The target is an NadR/Ttd14 AAA domain-containing protein from Chloroflexota.

Target sequence: MPFKHDPPLIGIVGVCSSGKSTLIIELQRLGYSCRHIAQEHSYVPNMWQRLTNPDILIYLSASYETTLARRKLNWTLREYQIQLDRLEHAREQAHIHINTDLLTVPEVVKTAKEHIDRFLFLQN

Starting minibinder: PSIRETRNEFMAVAPELLDDAGLTIEQNELLGLEILEEAGATEDQLEDFAEELDQFIKEYERRKNQ

The predicted pose of the binder on its target:
């Protein structure tokens, strides 16, 4: 059993307004061990790995336009790009990548669940 | 001291670490994370610190460039 945590731990990263908090709440309700990791706010490129080191890393993406539409944020494209830069290491290492631009919350949850379950099955 | 007190003490010296000691912002965050971790901070508290430091740096840089 090569998992780092028992039960296996799912970490979720992504830019502000990418849907992290909602996905975490829903996955926790489904019985998964998961947490957000605030990599988008960190100047340490691999903070997610240093602090948490999850068994499964999920990277949620959303376009700049989508983040504006979801929140009444007055953040700039430059601020969005800074978060993308902070997330580069996590994006490269993530096991699961989900773009949320065109997905509803239930669709994101369904997609995440399917990928998580496939990952856990293949590791067994 | 409490985790909040330790965090507040670190945040109070962060400008000097950036300006006088020559630590990069990344090195500042790593130092703060290490201090708080040794003081018993949970992962949630360490991430809260990272978010707080980010907001502090944004405001600190804004004030310096006015």
């Amino acid at each position: 059993m090569p998992f780092k945590h028992d039960p296996p731990l799912i970490g979720i990263v992504g830019v502000c307004s990418s849907g992290k908090s909602t996905l975490i709440i829903e996955l926790q309700r489904l019985g998964y061990s998961c947490r957000h990791i605030a990599q988008e706010h960190s100047y340490v490129p691999n903070m997610w790995q240093r602090l948490t080191n999850p068994d499964i890393l999920i990277y949620l993406s959303a376009s700049y336009e989508t983040t504006l539409a979801r929140r009444k944020l007055n953040w700039t494209l430059r601020e969005y790009q800074i978060q993308l830069d902070r997330l580069e290491h996590a994006r490269e290492q993530a096991h699961i990548h989900i773009n949320t631009d065109l997905l509803t919350v239930p669709e994101v949850v369904k997609t995440a669940k399917e990928h998580i379950d496939r990952f856990l099955f293949l590791q067994n | 001291p409490s985790i909040r007190e330790t965090r507040n003490e670190f945040m109070a010296v962060a400008p000097e670490l950036l300006d006088d000691a020559g630590l990069t912002i990344e090195q500042n965050e790593l130092l703060g994370l290490e201090i708080l971790e040794e003081a018993g901070a949970t992962e949630d508290q360490l991430e809260d610190f990272a978010e707080e430091l980010d907001q502090f740096i944004k405001e600190y840089e804004r004030r310096k460039n006015q």

Every structure and outcome here is a computed prediction, not an experimental measurement.

Is the swap E26A, in the binder's second helix, likely to strengthen binding? No, predicted binding is far weaker than for the starting design. E26 rests against target Y43 and V44, and the variant has no reliable placement on the target. Alanine may be too short to support that patch in this design.

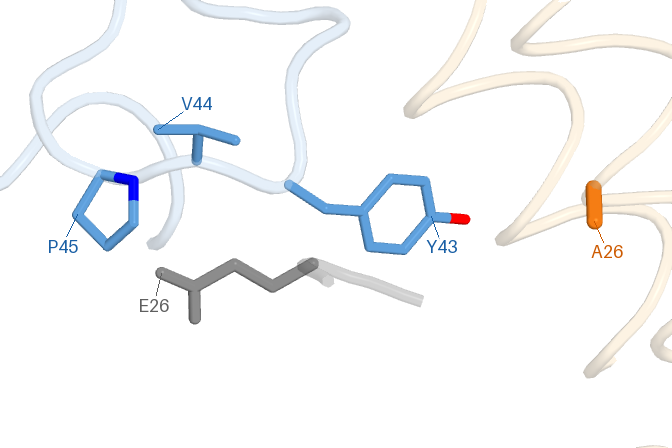
E26A overlaid on the earlier pose near target Y43, V44 and P45, with the old side chain gray, the new orange and target residues blue. Here and below, any dashes link polar atoms that lie close in one sampled model; the discussion ignores those that don't recur across predictions.

If D54H were made in the third helix, would predicted binding suffer? Yes, it would. D54 hydrogen-bonds to target Y43 and forms a salt bridge with R86. The variant's pose is uncertain, but losing the negative charge beside that arginine is a plausible cost.

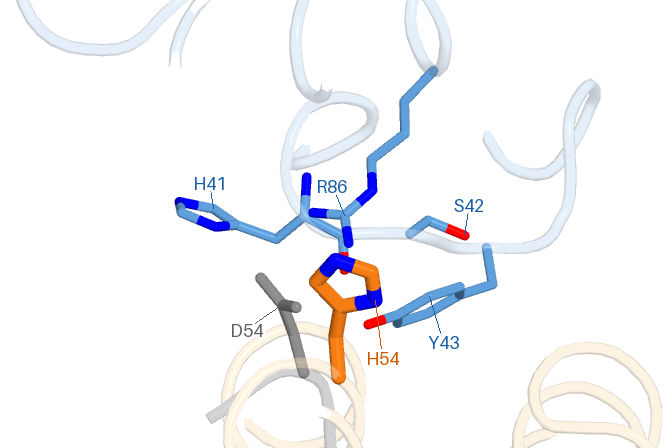
D54H on the earlier pose, near target H41, S42, Y43 and R86.

With I25A, E51D and I57T, is the binder expected to become less sticky? Yes, far less sticky in the model. Both isoleucines touch target Y43, while E51 lies against target A38 and H41. All three side chains shrink and no convincing pose emerges, so the blame cannot be divided.

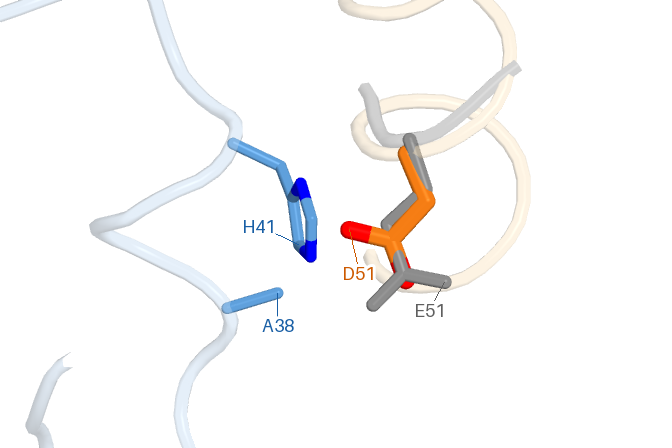
E51D on the earlier pose, beside target A38 and H41.

Do I25P and E34A strengthen the binder's modelled hold? Yes, predicted binding is far stronger, and this becomes the best design so far. Both swaps sit in the second helix. Proline touches target Y43 as isoleucine did, and position 34 has no lasting contact either way, so the contacts leave the gain unexplained.

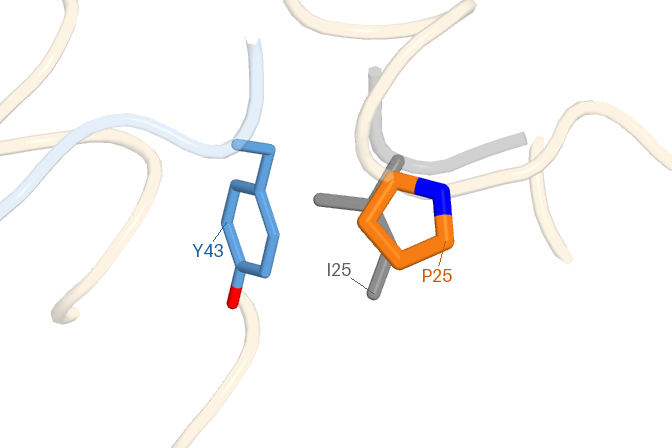
I25P beside target Y43.

Are P25K, E43R and E47S likely to improve on that? No, they are predicted to weaken binding. Lysine still touches target Y43, but both third-helix glutamates lose their salt bridges to target R35. Serine bonds to the backbone of target A38 instead, while the new arginine puts positive charge near R35, where repulsion may contribute.

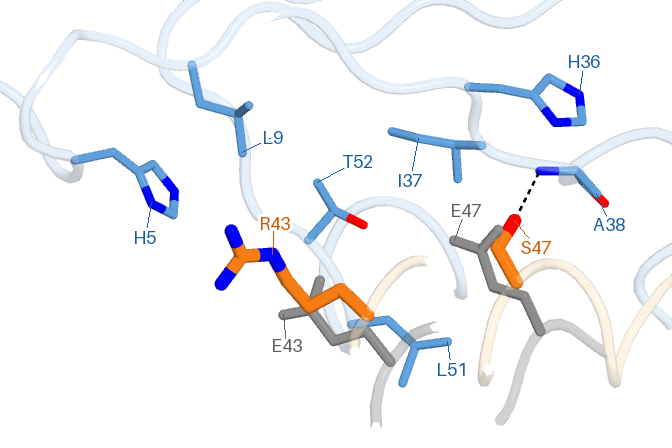
E47S and E43R with target H36, I37, A38, L51 and T52.

If L46R and I57Y were made in the third helix, would predicted binding suffer? Yes, badly. The new residues keep the old partners, target L51 and Y43 respectively, while binder D54 shifts its hydrogen bond from target Y43 to H41. A charged arginine may suit the greasy leucine poorly, though the bulkier tyrosine could also matter.

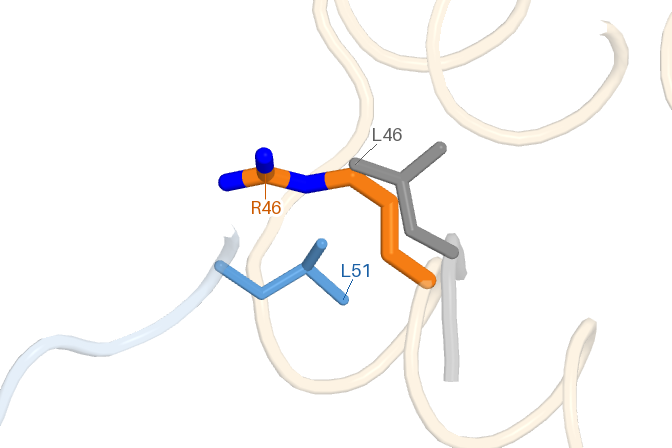
L46R beside target L51.

With E29K, E47M and D54L, does the modelled binder become less sticky? Yes, much less, and it finds no dependable pose. The step removes three acids: E29, which hydrogen-bonds to target S42 and the Y43 backbone, and E47 and D54, which pair with target R35 and R86. Their separate costs are unknown.

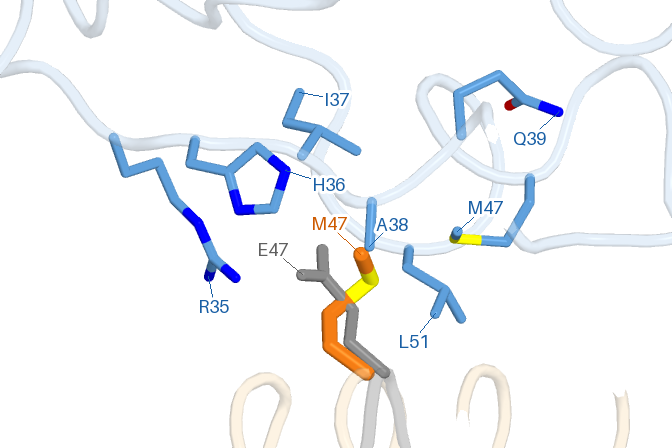
E47M on the earlier pose, near target R35, I37, A38 and M47.

Does E47Q alone strengthen the predicted hold? Yes, greatly, and it joins the best design so far. Glutamine gives up the salt bridge to target R35, stays against I37 and M47, and adds hydrogen bonds to T52 and the A38 backbone. Binder E43 also settles against target R35 and T52. An amide can donate hydrogen bonds as well as accept them, which may suit this partly nonpolar site better than a charge.

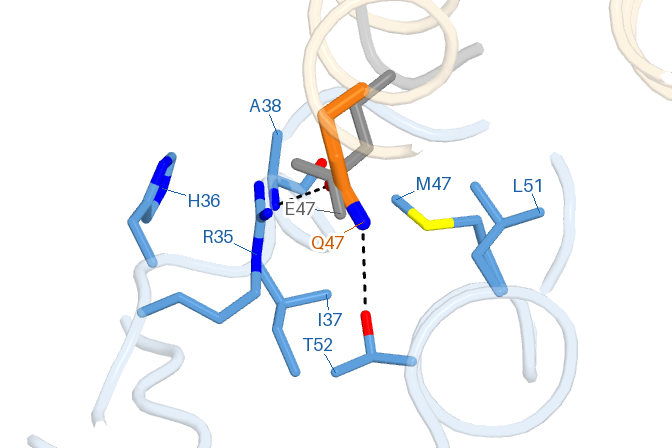
E47Q among target R35, I37, A38, M47 and T52.

Are M11F, E51V and L53H likely to strengthen binding? Yes, the prediction improves, and all three are carried forward. Position 11, in the first helix, makes no steady contact. In the third helix, valine lies against target H41 as glutamate did, and H53 just grazes target Y43. These small differences do not reveal which swap helps.

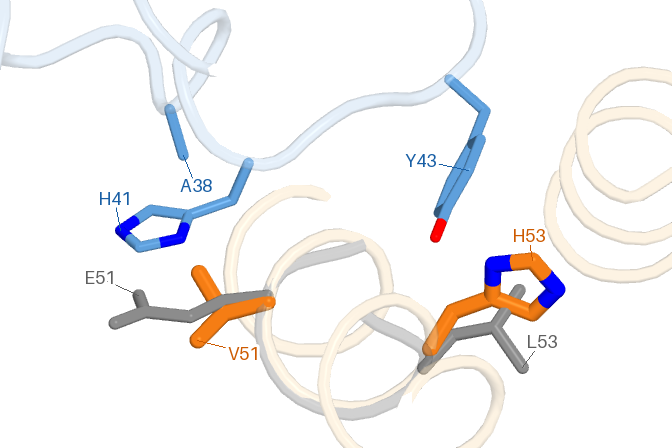
E51V and L53H with target A38, H41 and Y43.

If E26A, A34E and Q47N were made, would predicted binding suffer? Yes, it would. A26 loses touch with target V44, and E34 only brushes target R50. Asparagine bonds to the backbone of target H36 and A38 but gives up M47 and T52, perhaps because it lacks glutamine's reach.

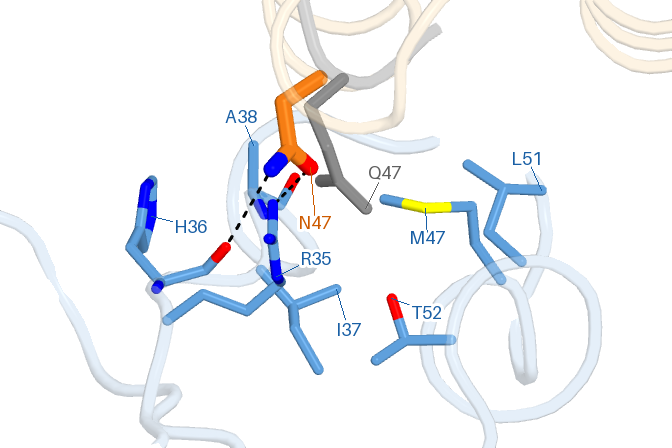
Q47N among target H36, I37, A38, M47 and T52.

With P25M, L30Q and D54Q, is the binder expected to become less sticky? Yes, predicted binding weakens. Methionine keeps the contact with target Y43, but Q30, in the second helix, holds only target V44 and loses R50. Q54 leaves target Y43 and trades the salt bridge with R86 for a hydrogen bond, possibly a poorer match for arginine.

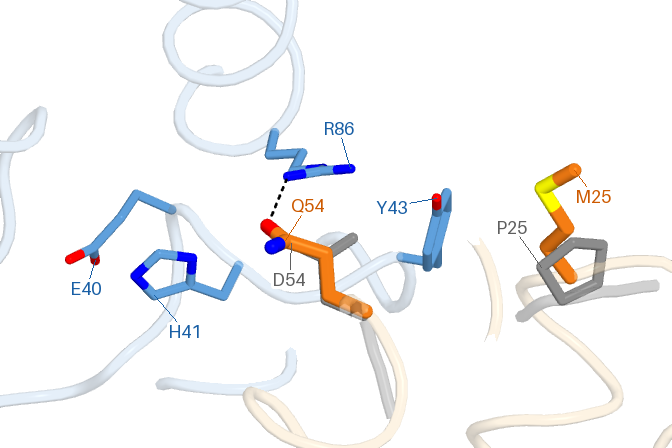
D54Q and P25M with target E40, H41, Y43 and R86.

Do D44E and D54E strengthen the modelled hold? No, predicted binding stays roughly level, and neither is kept. E54 preserves the salt bridge to target R86 and the hydrogen bond to H41. E44, earlier in the same helix, loses its bridge to target R35, which suggests that pairing is dispensable.

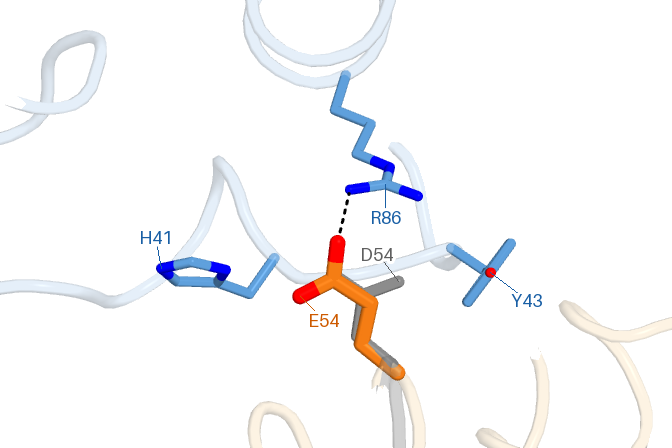
D54E beside target H41, Y43 and R86.

Are E29R and E61L likely to strengthen binding? No, it is predicted to be far weaker, with no trustworthy pose. E61, in the third helix, has no steady target contact, so suspicion falls on position 29. Glutamate there can accept hydrogen bonds from target S42 and the Y43 backbone, a role arginine's side chain cannot fill.

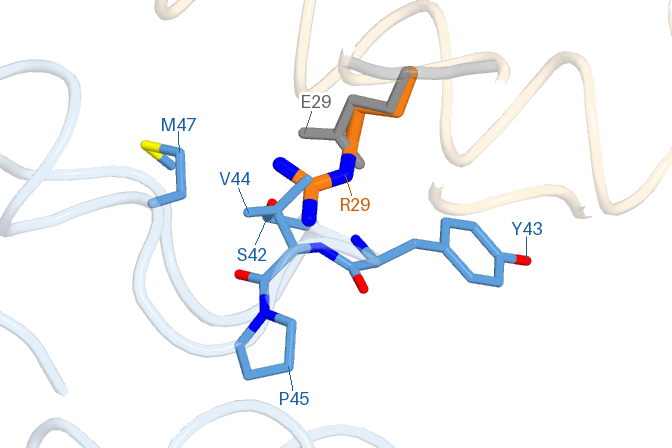
E29R on the earlier pose, near target S42, Y43 and V44.

If E26A, N28L and H53F were made, would predicted binding suffer? No, it would hold steady, leaving the best design so far unchanged. A26 loses target V44, and position 28 stays off the interface. F53 now rests on target Y43, and binder D54 regains its hydrogen bond there. These contacts, or the swaps already kept, may cushion an alanine that was costly in the starting design.

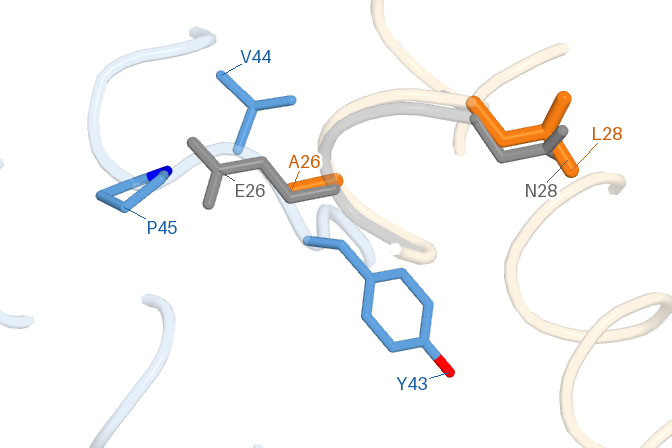
E26A and N28L with target Y43, V44 and P45.

With A50L in the third helix, does the modelled binder become less sticky? No, it is about equally sticky, and the swap is dropped. Alanine only skims target H41 and M47, whereas leucine presses against A38 and M47. However, binder Q47 loses target M47 and binder D54 loses target Y43, so gains and losses may cancel.

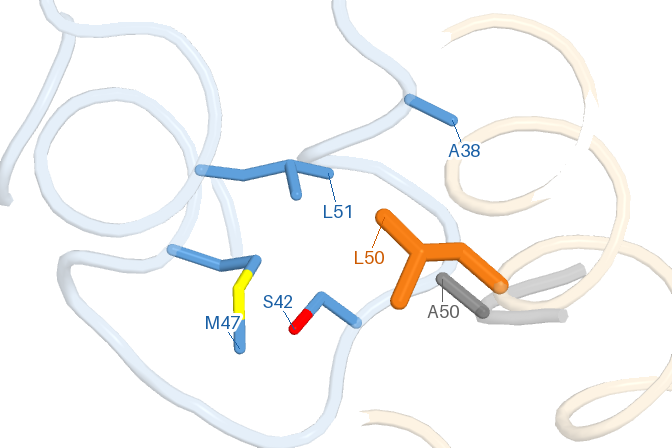
A50L among target A38, S42, M47 and L51.

Does V51M strengthen the predicted hold? No, it stays roughly where it was, and valine remains. The longer methionine reaches target A38 as well as H41, while binder D54 slips off target Y43. Extra nonpolar bulk here seems to bring no net benefit.

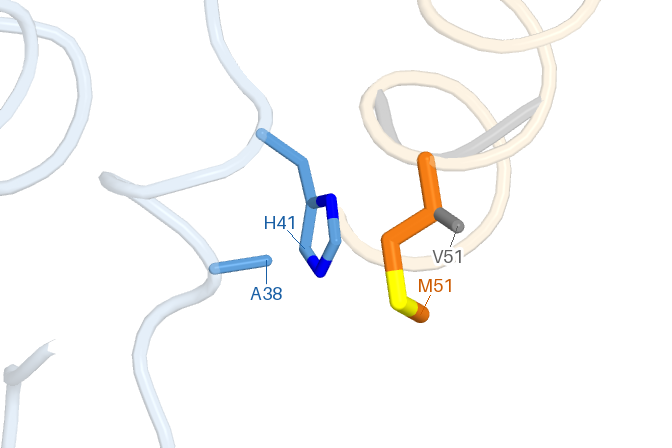
V51M beside target A38 and H41.

Are D44E and I57M likely to strengthen binding? No, the step is predicted to be neutral and is not kept. Position 44 again loses its salt bridge to target R35. Methionine takes isoleucine's place against target Y43, joined by binder H53, so a flexible nonpolar substitute appears acceptable.

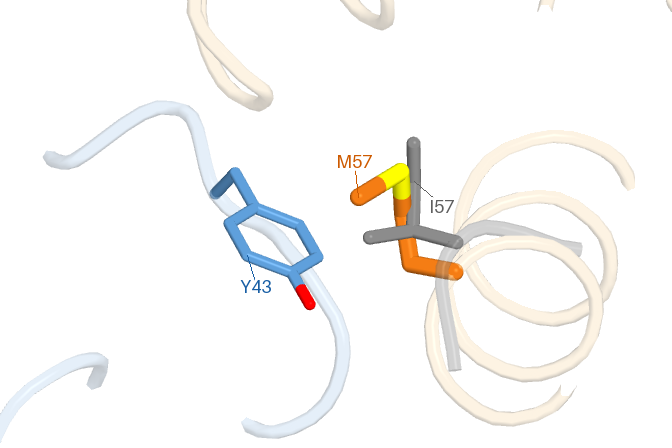
I57M beside target Y43.

If E26F, V51S and D54S were made, would predicted binding suffer? Yes, severely, and the binder cannot be placed with confidence. The original residues touch target H41, Y43 and V44 and pair with R86. Two small serines may leave too little contact, or phenylalanine may crowd the target loop, but the step cannot separate these effects.

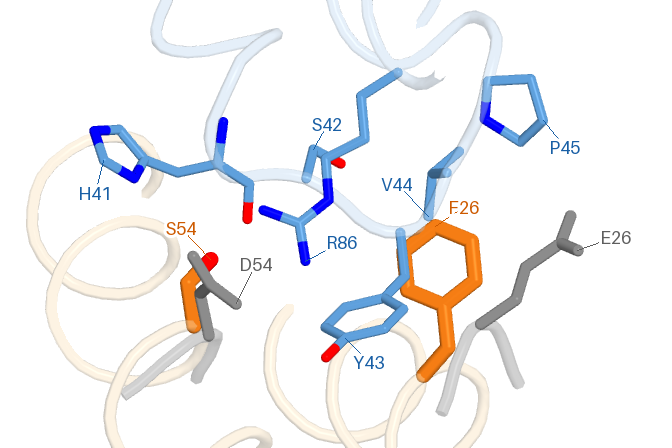
E26F and D54S on the earlier pose, near target H41, Y43, V44 and R86.

The best design overall carries M11F, I25P, E34A, E47Q, E51V and L53H. It ranks far above the start in predicted binding, with a confidently modelled interface.

Its sequence: PSIRETRNEFFAVAPELLDDAGLTPEQNELLGLAILEEAGATEDQLQDFAVEHDQFIKEYERRKNQ

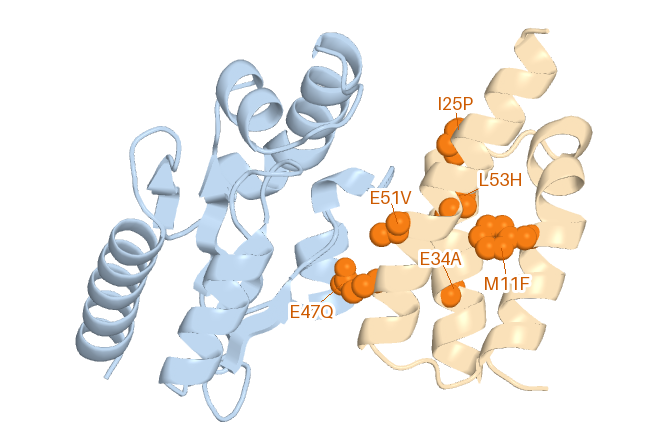
The final complex, with the target pale blue, the binder pale orange and side chains that differ from the start as orange spheres.

The predictions favor a binder whose second and third helices gather around target H41 to V44. Binder P25, E26 and I57 surround target Y43, while E29 supplies hydrogen-bond acceptors for that loop. Nonpolar side chains cover the neighboring surface: L30 on target V44 and R50, L33 and L46 on target L51, and V51 on target H41.

The clearest single preference is glutamine at binder position 47, bonding to target T52 and the A38 backbone. Acids are favored at 54, where aspartate or glutamate pairs with target R86, and apparently at 43, facing target R35. The salt bridge from position 44 seems optional, and more bulk at 50 or 51 adds little.

The predictions disfavor positive charge at binder positions 29, 43 and 46, loss of the acid at 54, and trimming several interface side chains together, though most of these warnings rest on swaps made in combination.